# A nanobody around a loop phenylalanine

A phenylalanine in a loop of the target, a DUF3349 domain-containing protein from a Gammaproteobacteria bacterium, lay at the centre of this binding site. A nanobody was varied around it, with each candidate built from the best design so far, the incumbent. All structures and outcomes were computed, not measured.

Target sequence: MSNTQNSELERRVDEVLFYIWDPFGFKGEPFARTEYRNYVEEVLNCLQDAKSANELTALLIDIVENRMGLVFSPEKSQTVGKLLFRHKKTIESET

Starting nanobody: DVQLVESGGGLVHPGGSLRLSCAASGRTSSIQALGWFRQAPGKDREFVAAITWRNGITYYADSVQGRFTISRDNDKNSVYLQMNSLKPEDTAVYYCAALVLTTDSGGGLTWAYWGRGTQVTVSS

Backbone model:
């Protein structure tokens, strides 16, 4: 994956985590825009090596339940994991 | 239903300190986190700090990182915001809010309950 493709994937990860995954409900709060930034790099690294959406889903569930200490739908984390993996595949298919 | 009552606001000189308190009552078993938001006149409300109920994990807006500390007392269903090194731009009404699980978002979380707010004024 090129540097331009990696930058675009990182941007999409940042947006998906804040606007779609959003376990803290921050999407209406402009000053909270960076609150998931610590997870963006970790999710990006997982996504670059992932062979399926399941690896993303497992990471997202671990972050919410064990790191944030929140009760959150595993199904929502699965939906987000699939979306992230689809973005990777879409970007990789662009030549 | 959750009721949230803030206290501890006031007038302070720049560089001073204040401690806000928020007491939660009612159906508090649904609370996943408590947090503080603020709104200055003519500006959008903004996130300040939050603490999760289960693990005590804290989150801070960049503008208050290192100056403000959120803490909790689960036995009293209360959170506290210690505000140090206060600046004129910290002047706002400060609101306590509760993050709860909602069925409307398919198992998501939302800031559904809000206090009436407490005024903090930082002025010479």
């Amino acid at each position: 994956m090129s540097n331009t493709q990696n930058s675009e994937l990182e941007r999409r990860v940042d947006e998906v985590l804040f606007y779609i995954w959003d376990p803290f409900g921050f999407k209406g709060e402009p000053f909270a825009r960076t609150e998931y930034r610590n997870y963006v790099e970790e999710v990006l690294n997982c996504l670059q090596d992932a062979k399926s959406a399941n690896e993303l889903t497992a990471l997202l569930i671990d972050i919410v339940e064990n790191r944030m200490g929140l009760v959150f739908s595993p199904e929502k984390s699965q939906t987000v994991g699939k979306l992230l993996f689809r973005h990777k595949k879409t970007i990789e298919s662009e030549t | 239903d959750v009721q949230l009552v803030e206290s501890g606001g006031g007038l302070v000189h720049p560089g001073g300190s204040l401690r806000l308190s928020c007491a939660a009552s009612g159906r508090t078993s649904s609370i996943q986190a408590l947090g503080w938001f603020r709104q200055a006149p003519g500006k959008d409300r903004e996130f300040v700090a939050a603490i999760t109920w289960r693990n005590g994990i804290t989150y801070y807006a960049d503008s208050v990182q290192g100056r403000f500390t959120i803490s909790r007392d689960n036995d009293k269903n209360s959170v506290y915001l210690q505000m140090n090194s206060l600046k004129p731009e910290d002047t706002a009404v400060y609101y306590c809010a509760a993050l709860v699980l909602t069925t409307d978002s398919g198992g998501g979380l939302t800031w559904a309950y809000w206090g009436r707010g407490t005024q903090v004024t930082v002025s010479s």

Numbering runs sequentially along each chain, not by an antibody scheme. The target's Phe24 initially met the binder's Ala33, Thr52, Tyr59, Leu99 and Trp111. CDR2 also reached the target's Glu65 to Gly69, where a helix ended, while the framework covered target Glu29 and Phe31.

## The CDR3 edge and the rim of Phe24

The first candidate changed glycine 107 to tyrosine in CDR3, where the glycine had grazed target Phe72 and Ser73. Predicted binding was essentially unaffected. The tyrosine rested against target Lys76, but the binder's Ala33 and Trp111 lost their packing with Phe24, perhaps cancelling the gain. The starting design stayed.

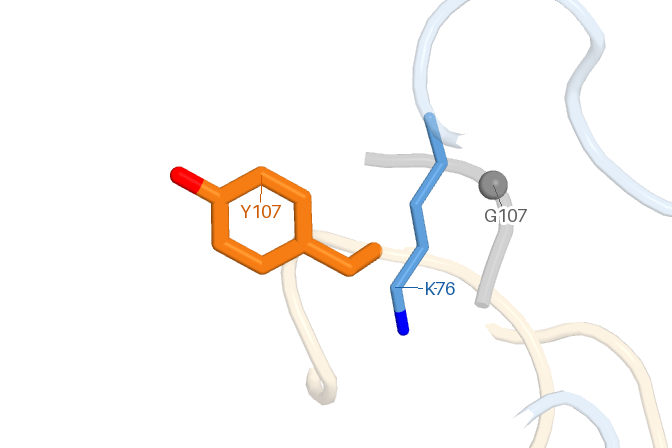
Glycine 107 to tyrosine near target Lys76, with the old binder laid onto the new pose, the old residue gray, the new one orange and the target's blue. The close-ups each come from a single predicted structure, whose polar contacts are dashed; the discussion ignores those that don't recur across predictions.

Next came threonine 52 to valine and isoleucine 57 to asparagine, both in CDR2. The threonine had touched target Phe24 and hydrogen-bonded to the Met68 backbone, while the isoleucine had skimmed Arg67 and Met68. In this model, the pair appeared to leave the nanobody better at binding, and it became the incumbent. Val52 nestled against target Phe24, Gly69 and Leu70, and Asn57 bonded to the Arg67 backbone. Either the broader nonpolar contact or the new bond could have been responsible.

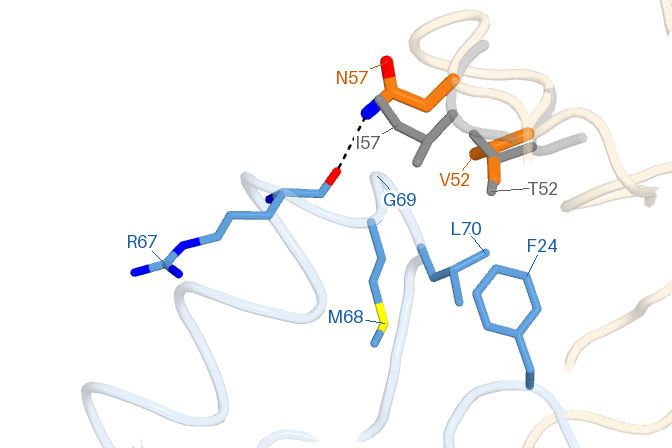
Threonine 52 to valine and isoleucine 57 to asparagine, with target Phe24 and Arg67 to Leu70.

Leucine 99 to phenylalanine altered a CDR3 residue that lay against target Phe24. By the model's reckoning, this variant was a weaker binder than the incumbent and was dropped. The ring kept Phe24 and added target Leu70, so the contacts did not explain the loss.

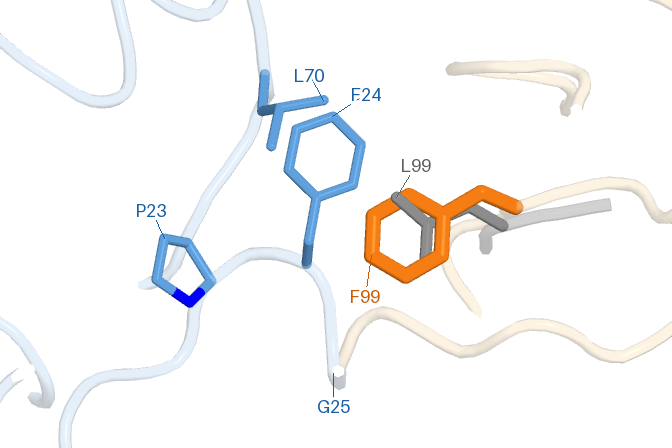
Leucine 99 to phenylalanine, with target Pro23, Phe24, Gly25 and Leu70.

## The helix end and the Leu70 loop

Arginine 54 to valine in CDR2 came with leucine 109 to isoleucine in CDR3. The arginine had hydrogen-bonded to the backbone of target Glu65 and Gly69, and the leucine had touched Pro23, Leu70 and Phe72. The variant was predicted to bind less strongly and was discarded. It could not be placed reliably on the target, leaving the cause uncertain.

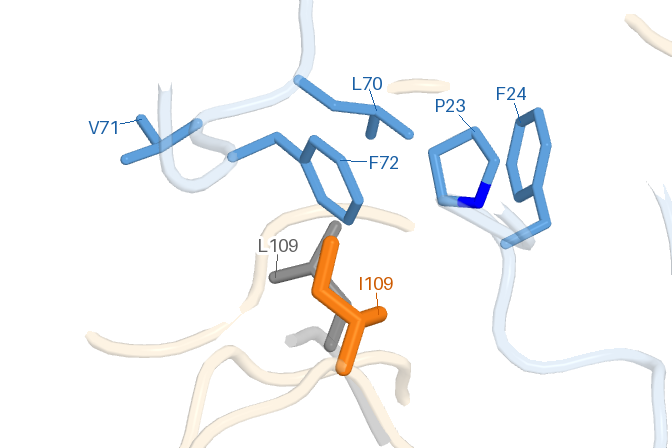
Leucine 109 to isoleucine, with target Pro23, Phe24 and Leu70 to Phe72.

Alanine 112 to leucine enlarged a CDR3 residue with no lasting hold on the target. Predicted affinity stayed put, as did the incumbent. The leucine found no consistent partner either, which likely explained the indifference.

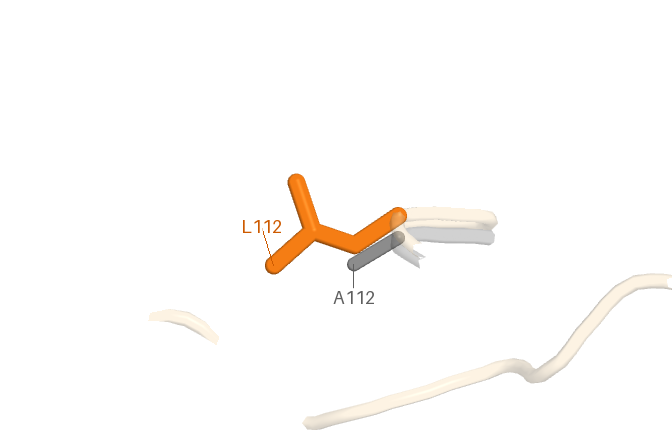
Alanine 112 to leucine, with no target residue near enough to draw.

Glycine 106 to phenylalanine and leucine 109 to phenylalanine put rings into CDR3. The glycine had brushed target Ser73 and Lys76, while the leucine sat against Pro23, Leu70 and Phe72. Modelled binding was essentially untouched, and neither change was kept. Phe106 remained peripheral, and Phe109 added target Val71, suggesting room for a ring but little reward.

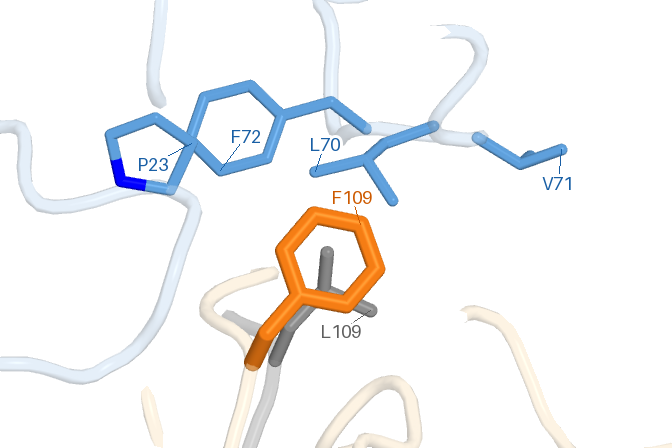
Leucine 109 to phenylalanine, with target Pro23, Leu70, Val71 and Phe72.

## Between Phe24 and the helix

Leucine 99 to tyrosine again replaced the leucine beside target Phe24. Modelled binding was diminished, so leucine stayed. No dependable structure of the complex emerged, but together with the phenylalanine result, this suggested that aromatic rings fitted the position poorly.

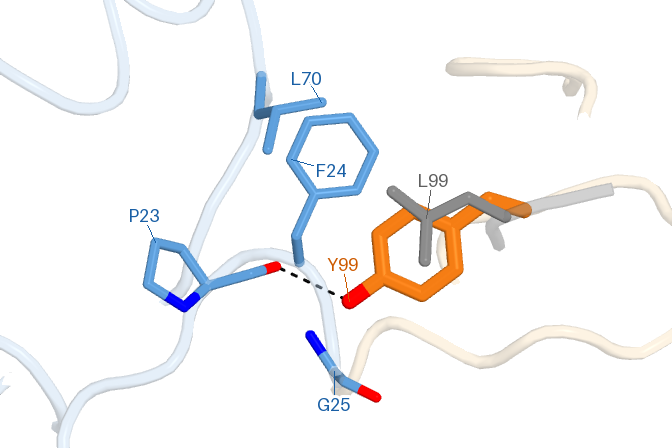
Leucine 99 to tyrosine, with target Pro23, Phe24, Gly25 and Leu70.

Tyrosine 59 to phenylalanine in CDR2 was paired with glycine 107 to lysine. In the incumbent, the tyrosine touched target Phe24, and the glycine shared a backbone hydrogen bond with Ser73. In this model, the nanobody appeared no better or worse at binding, and the pair was set aside. Phe59 reached target Met68 as well as Phe24, while Lys107 lost the bond and only grazed Lys76. Gain and loss may have balanced.

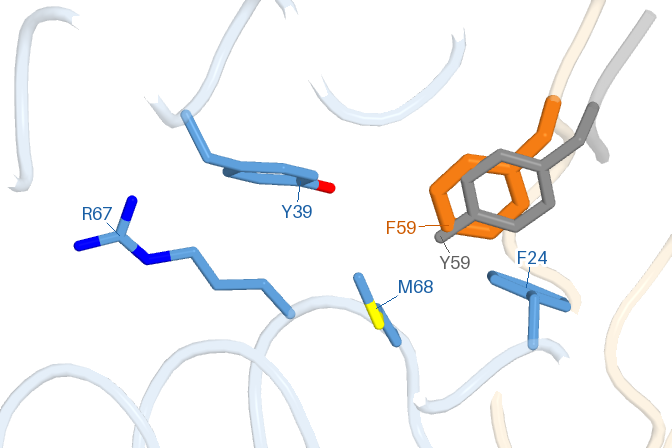
Tyrosine 59 to phenylalanine, with target Phe24, Tyr39, Arg67 and Met68.

Another candidate combined arginine 54 to leucine with tryptophan 111 to valine. The arginine had held the target backbone at Glu65 and Gly69, while the CDR3 tryptophan had bonded to the Phe24 backbone and leaned on Phe26. By the model's reckoning, this was a far weaker binder, and it was rejected. Its placement was uncertain, but neither new side chain could donate a hydrogen bond, a plausible cost at either position.

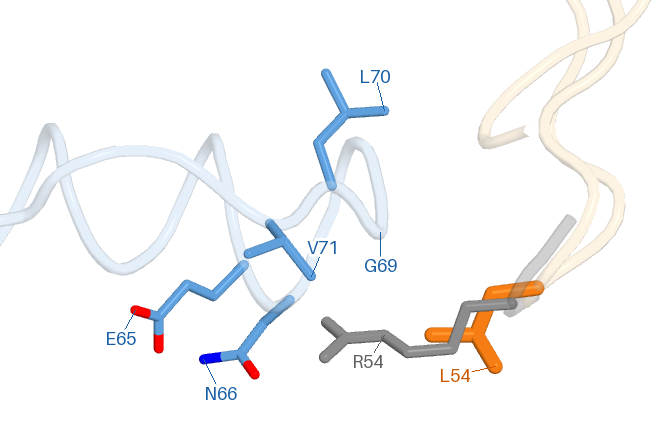
Arginine 54 to leucine, with target Glu65, Asn66 and Gly69 to Val71.

Tyrosine 59 to isoleucine exchanged the ring beside target Phe24 for a branched side chain. The variant was predicted to bind more strongly and became the incumbent. Ile59 kept the Phe24 contact, binder Asp62 gained a salt bridge to target Arg37, and binder Asn55 took over from Asn57 in bonding to the target's Arg67 backbone. A smaller hydrophobic residue may have let its neighbours settle more favorably.

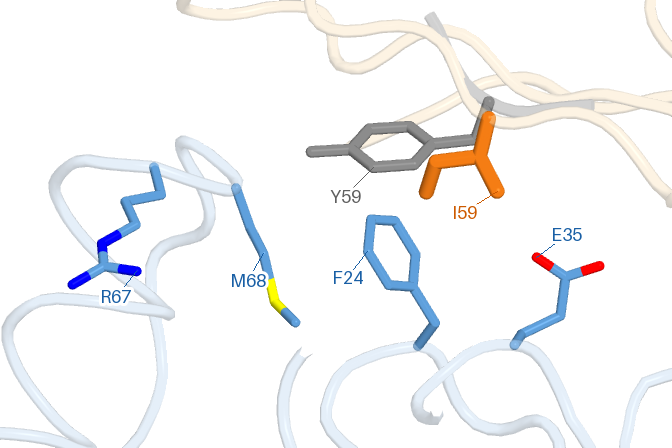
Tyrosine 59 to isoleucine, with target Phe24, Glu35, Arg67 and Met68.

## The target backbone from Glu65 to Ser73

Glutamine 32 to tyrosine in CDR1 accompanied glycine 107 to phenylalanine. The old residues had hydrogen-bonded to the target backbone at Val71 and Ser73, respectively. With these changes, predicted affinity decreased sharply, and the incumbent stood. Tyr32 still touched Val71, and Phe107 met target Ser73 and Lys76, but both bonds vanished, along with the salt bridge to Arg37. Added packing apparently could not replace those polar links.

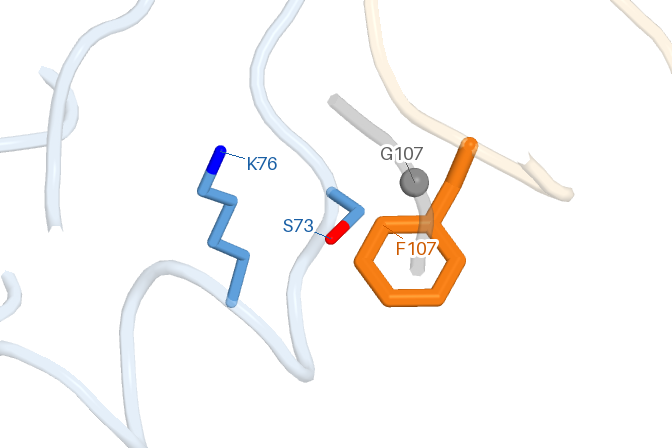
Glycine 107 to phenylalanine, with target Ser73 and Lys76.

Glycine 106 to serine and leucine 109 to tyrosine followed. By then the glycine only skimmed target Ser73, and the leucine rested on Leu70. Predicted binding was compromised, so both changes were dropped. Ser106 brushed target Lys76, while Tyr109 touched Pro23 and Leu70 and bonded to the Val71 backbone. Binder Gln32 lost its own bond there, so the tyrosine may have displaced a useful partner.

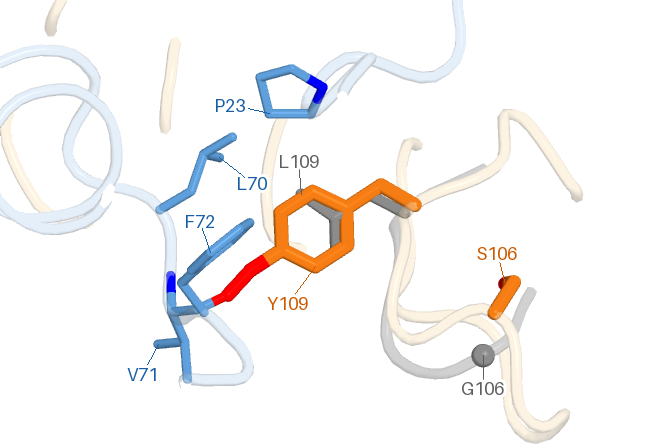
Leucine 109 to tyrosine and glycine 106 to serine, with target Pro23 and Leu70 to Phe72.

Asparagine 55 to glutamine lengthened the CDR2 amide that bonded to the backbone of target Arg67. Computed binding was greatly diminished, and asparagine stayed. Gln55 lay against target Gly69, while binder Arg54 lost its hold on Glu65 and Gly69. Although binder Asn57 recovered the Arg67 bond, the extra methylene seemed to have crowded out the arginine.

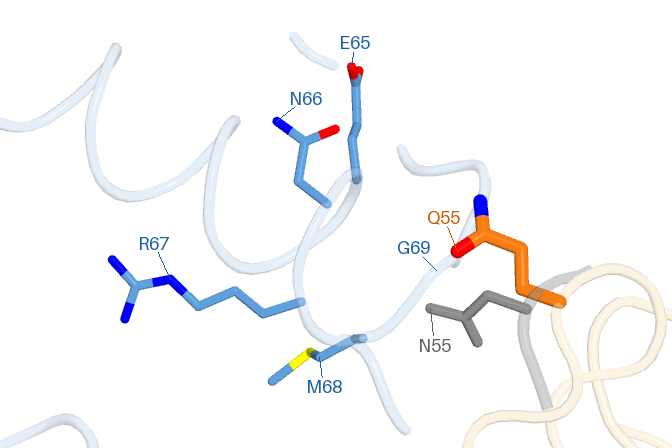
Asparagine 55 to glutamine, with target Glu65 to Gly69.

## The Phe24 patch and its outskirts

Isoleucine 59 to threonine and leucine 99 to asparagine replaced side chains that both touched target Phe24. In this model, the pair appeared to leave the nanobody far worse at binding, and it was not kept. Thr59 only grazed target Phe24 and Glu35, and Asn99 bonded to the Phe24 backbone. The binder's Asn55 bond and Asp62 salt bridge also disappeared. Stripping nonpolar cover from the ring was a likely cause, though neither change was tested alone.

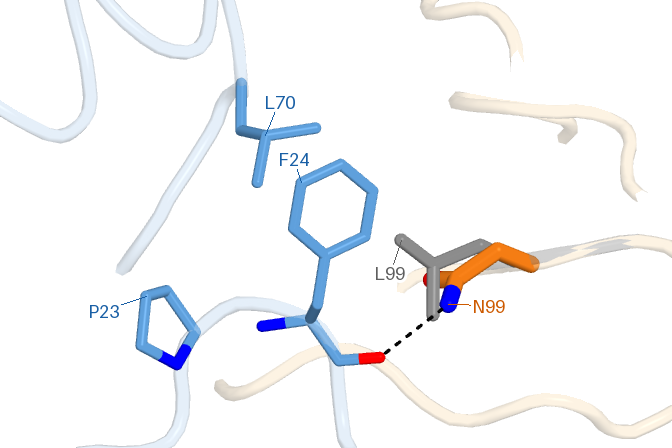
Leucine 99 to asparagine, with target Pro23, Phe24 and Leu70.

Serine 105 to glutamine extended a CDR3 residue that had no regular target partner. Expected affinity stayed about level, and the incumbent remained. The glutamine just reached target Lys27, presumably too lightly to matter.

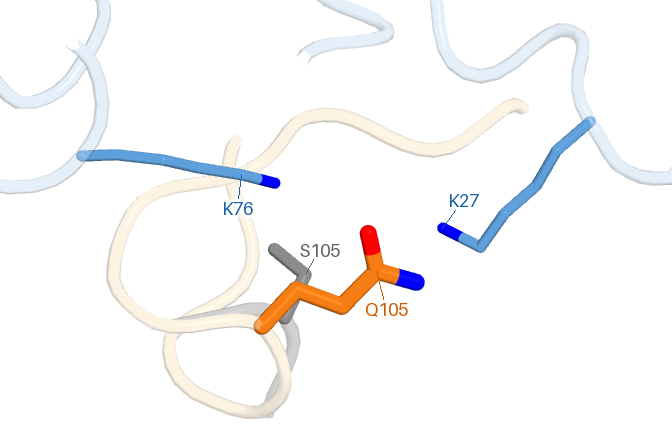
Serine 105 to glutamine, with target Lys27 and Lys76.

Tryptophan 53 to leucine came with asparagine 57 to methionine in CDR2. The tryptophan had made no persistent contact, and the asparagine now only brushed target Arg67 and Met68. Predicted binding improved, and both changes were carried forward. Leu53 also lacked a steady partner, whereas Met57 lay against target Phe24 and Met68. The flexible, nonpolar methionine plausibly extended the hydrophobic patch, although its effect was not isolated.

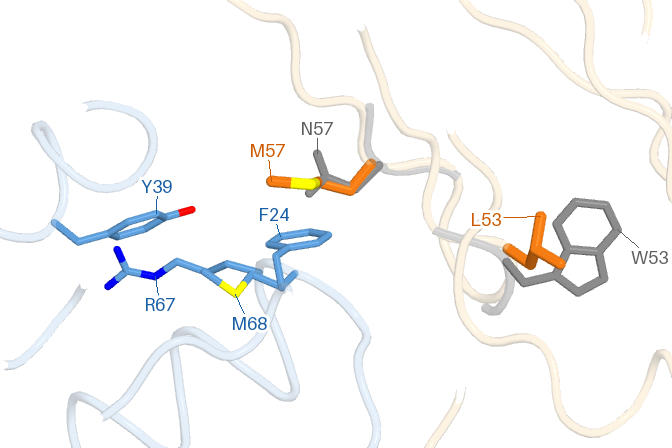
Asparagine 57 to methionine and tryptophan 53 to leucine, with target Phe24, Tyr39, Arg67 and Met68.

## The whole interface

That candidate was the best overall, carrying Val52, Leu53, Met57 and Ile59. It was predicted to bind far better than the start, with a confidently modelled interface.

Final nanobody: DVQLVESGGGLVHPGGSLRLSCAASGRTSSIQALGWFRQAPGKDREFVAAIVLRNGMTIYADSVQGRFTISRDNDKNSVYLQMNSLKPEDTAVYYCAALVLTTDSGGGLTWAYWGRGTQVTVSS

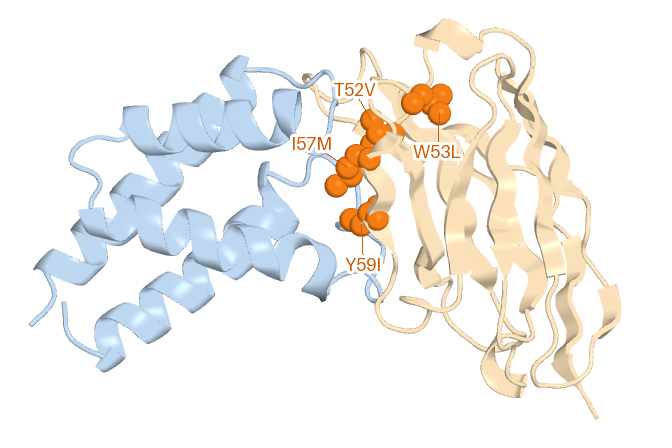
The final complex, with the target pale blue, the binder pale orange and side chains that differ from the start as orange spheres.

The predictions favored nonpolar, nonaromatic side chains around target Phe24, supplied by binder Val52, Met57, Ile59 and Leu99, with Leu109 against target Pro23 and Leu70. They also favored keeping side chains that hydrogen-bonded to the target backbone: Gln32 to Val71, Arg54 to Glu65 and Gly69, Asn55 to Arg67, and Trp111 to Phe24. In the unvaried framework, Arg45 and Asp62 formed salt bridges with target Glu29 and Arg37, and Phe47 met target Phe26 and Glu35.

The clearest things to avoid were an aromatic ring at binder position 99 and a longer amide at 55. Paired changes also argued against small polar residues at 59 and 99, and against giving up the hydrogen bonds of Gln32, Arg54 or Trp111. Larger side chains at 105, 106, 107 and 112 brought no predicted gain.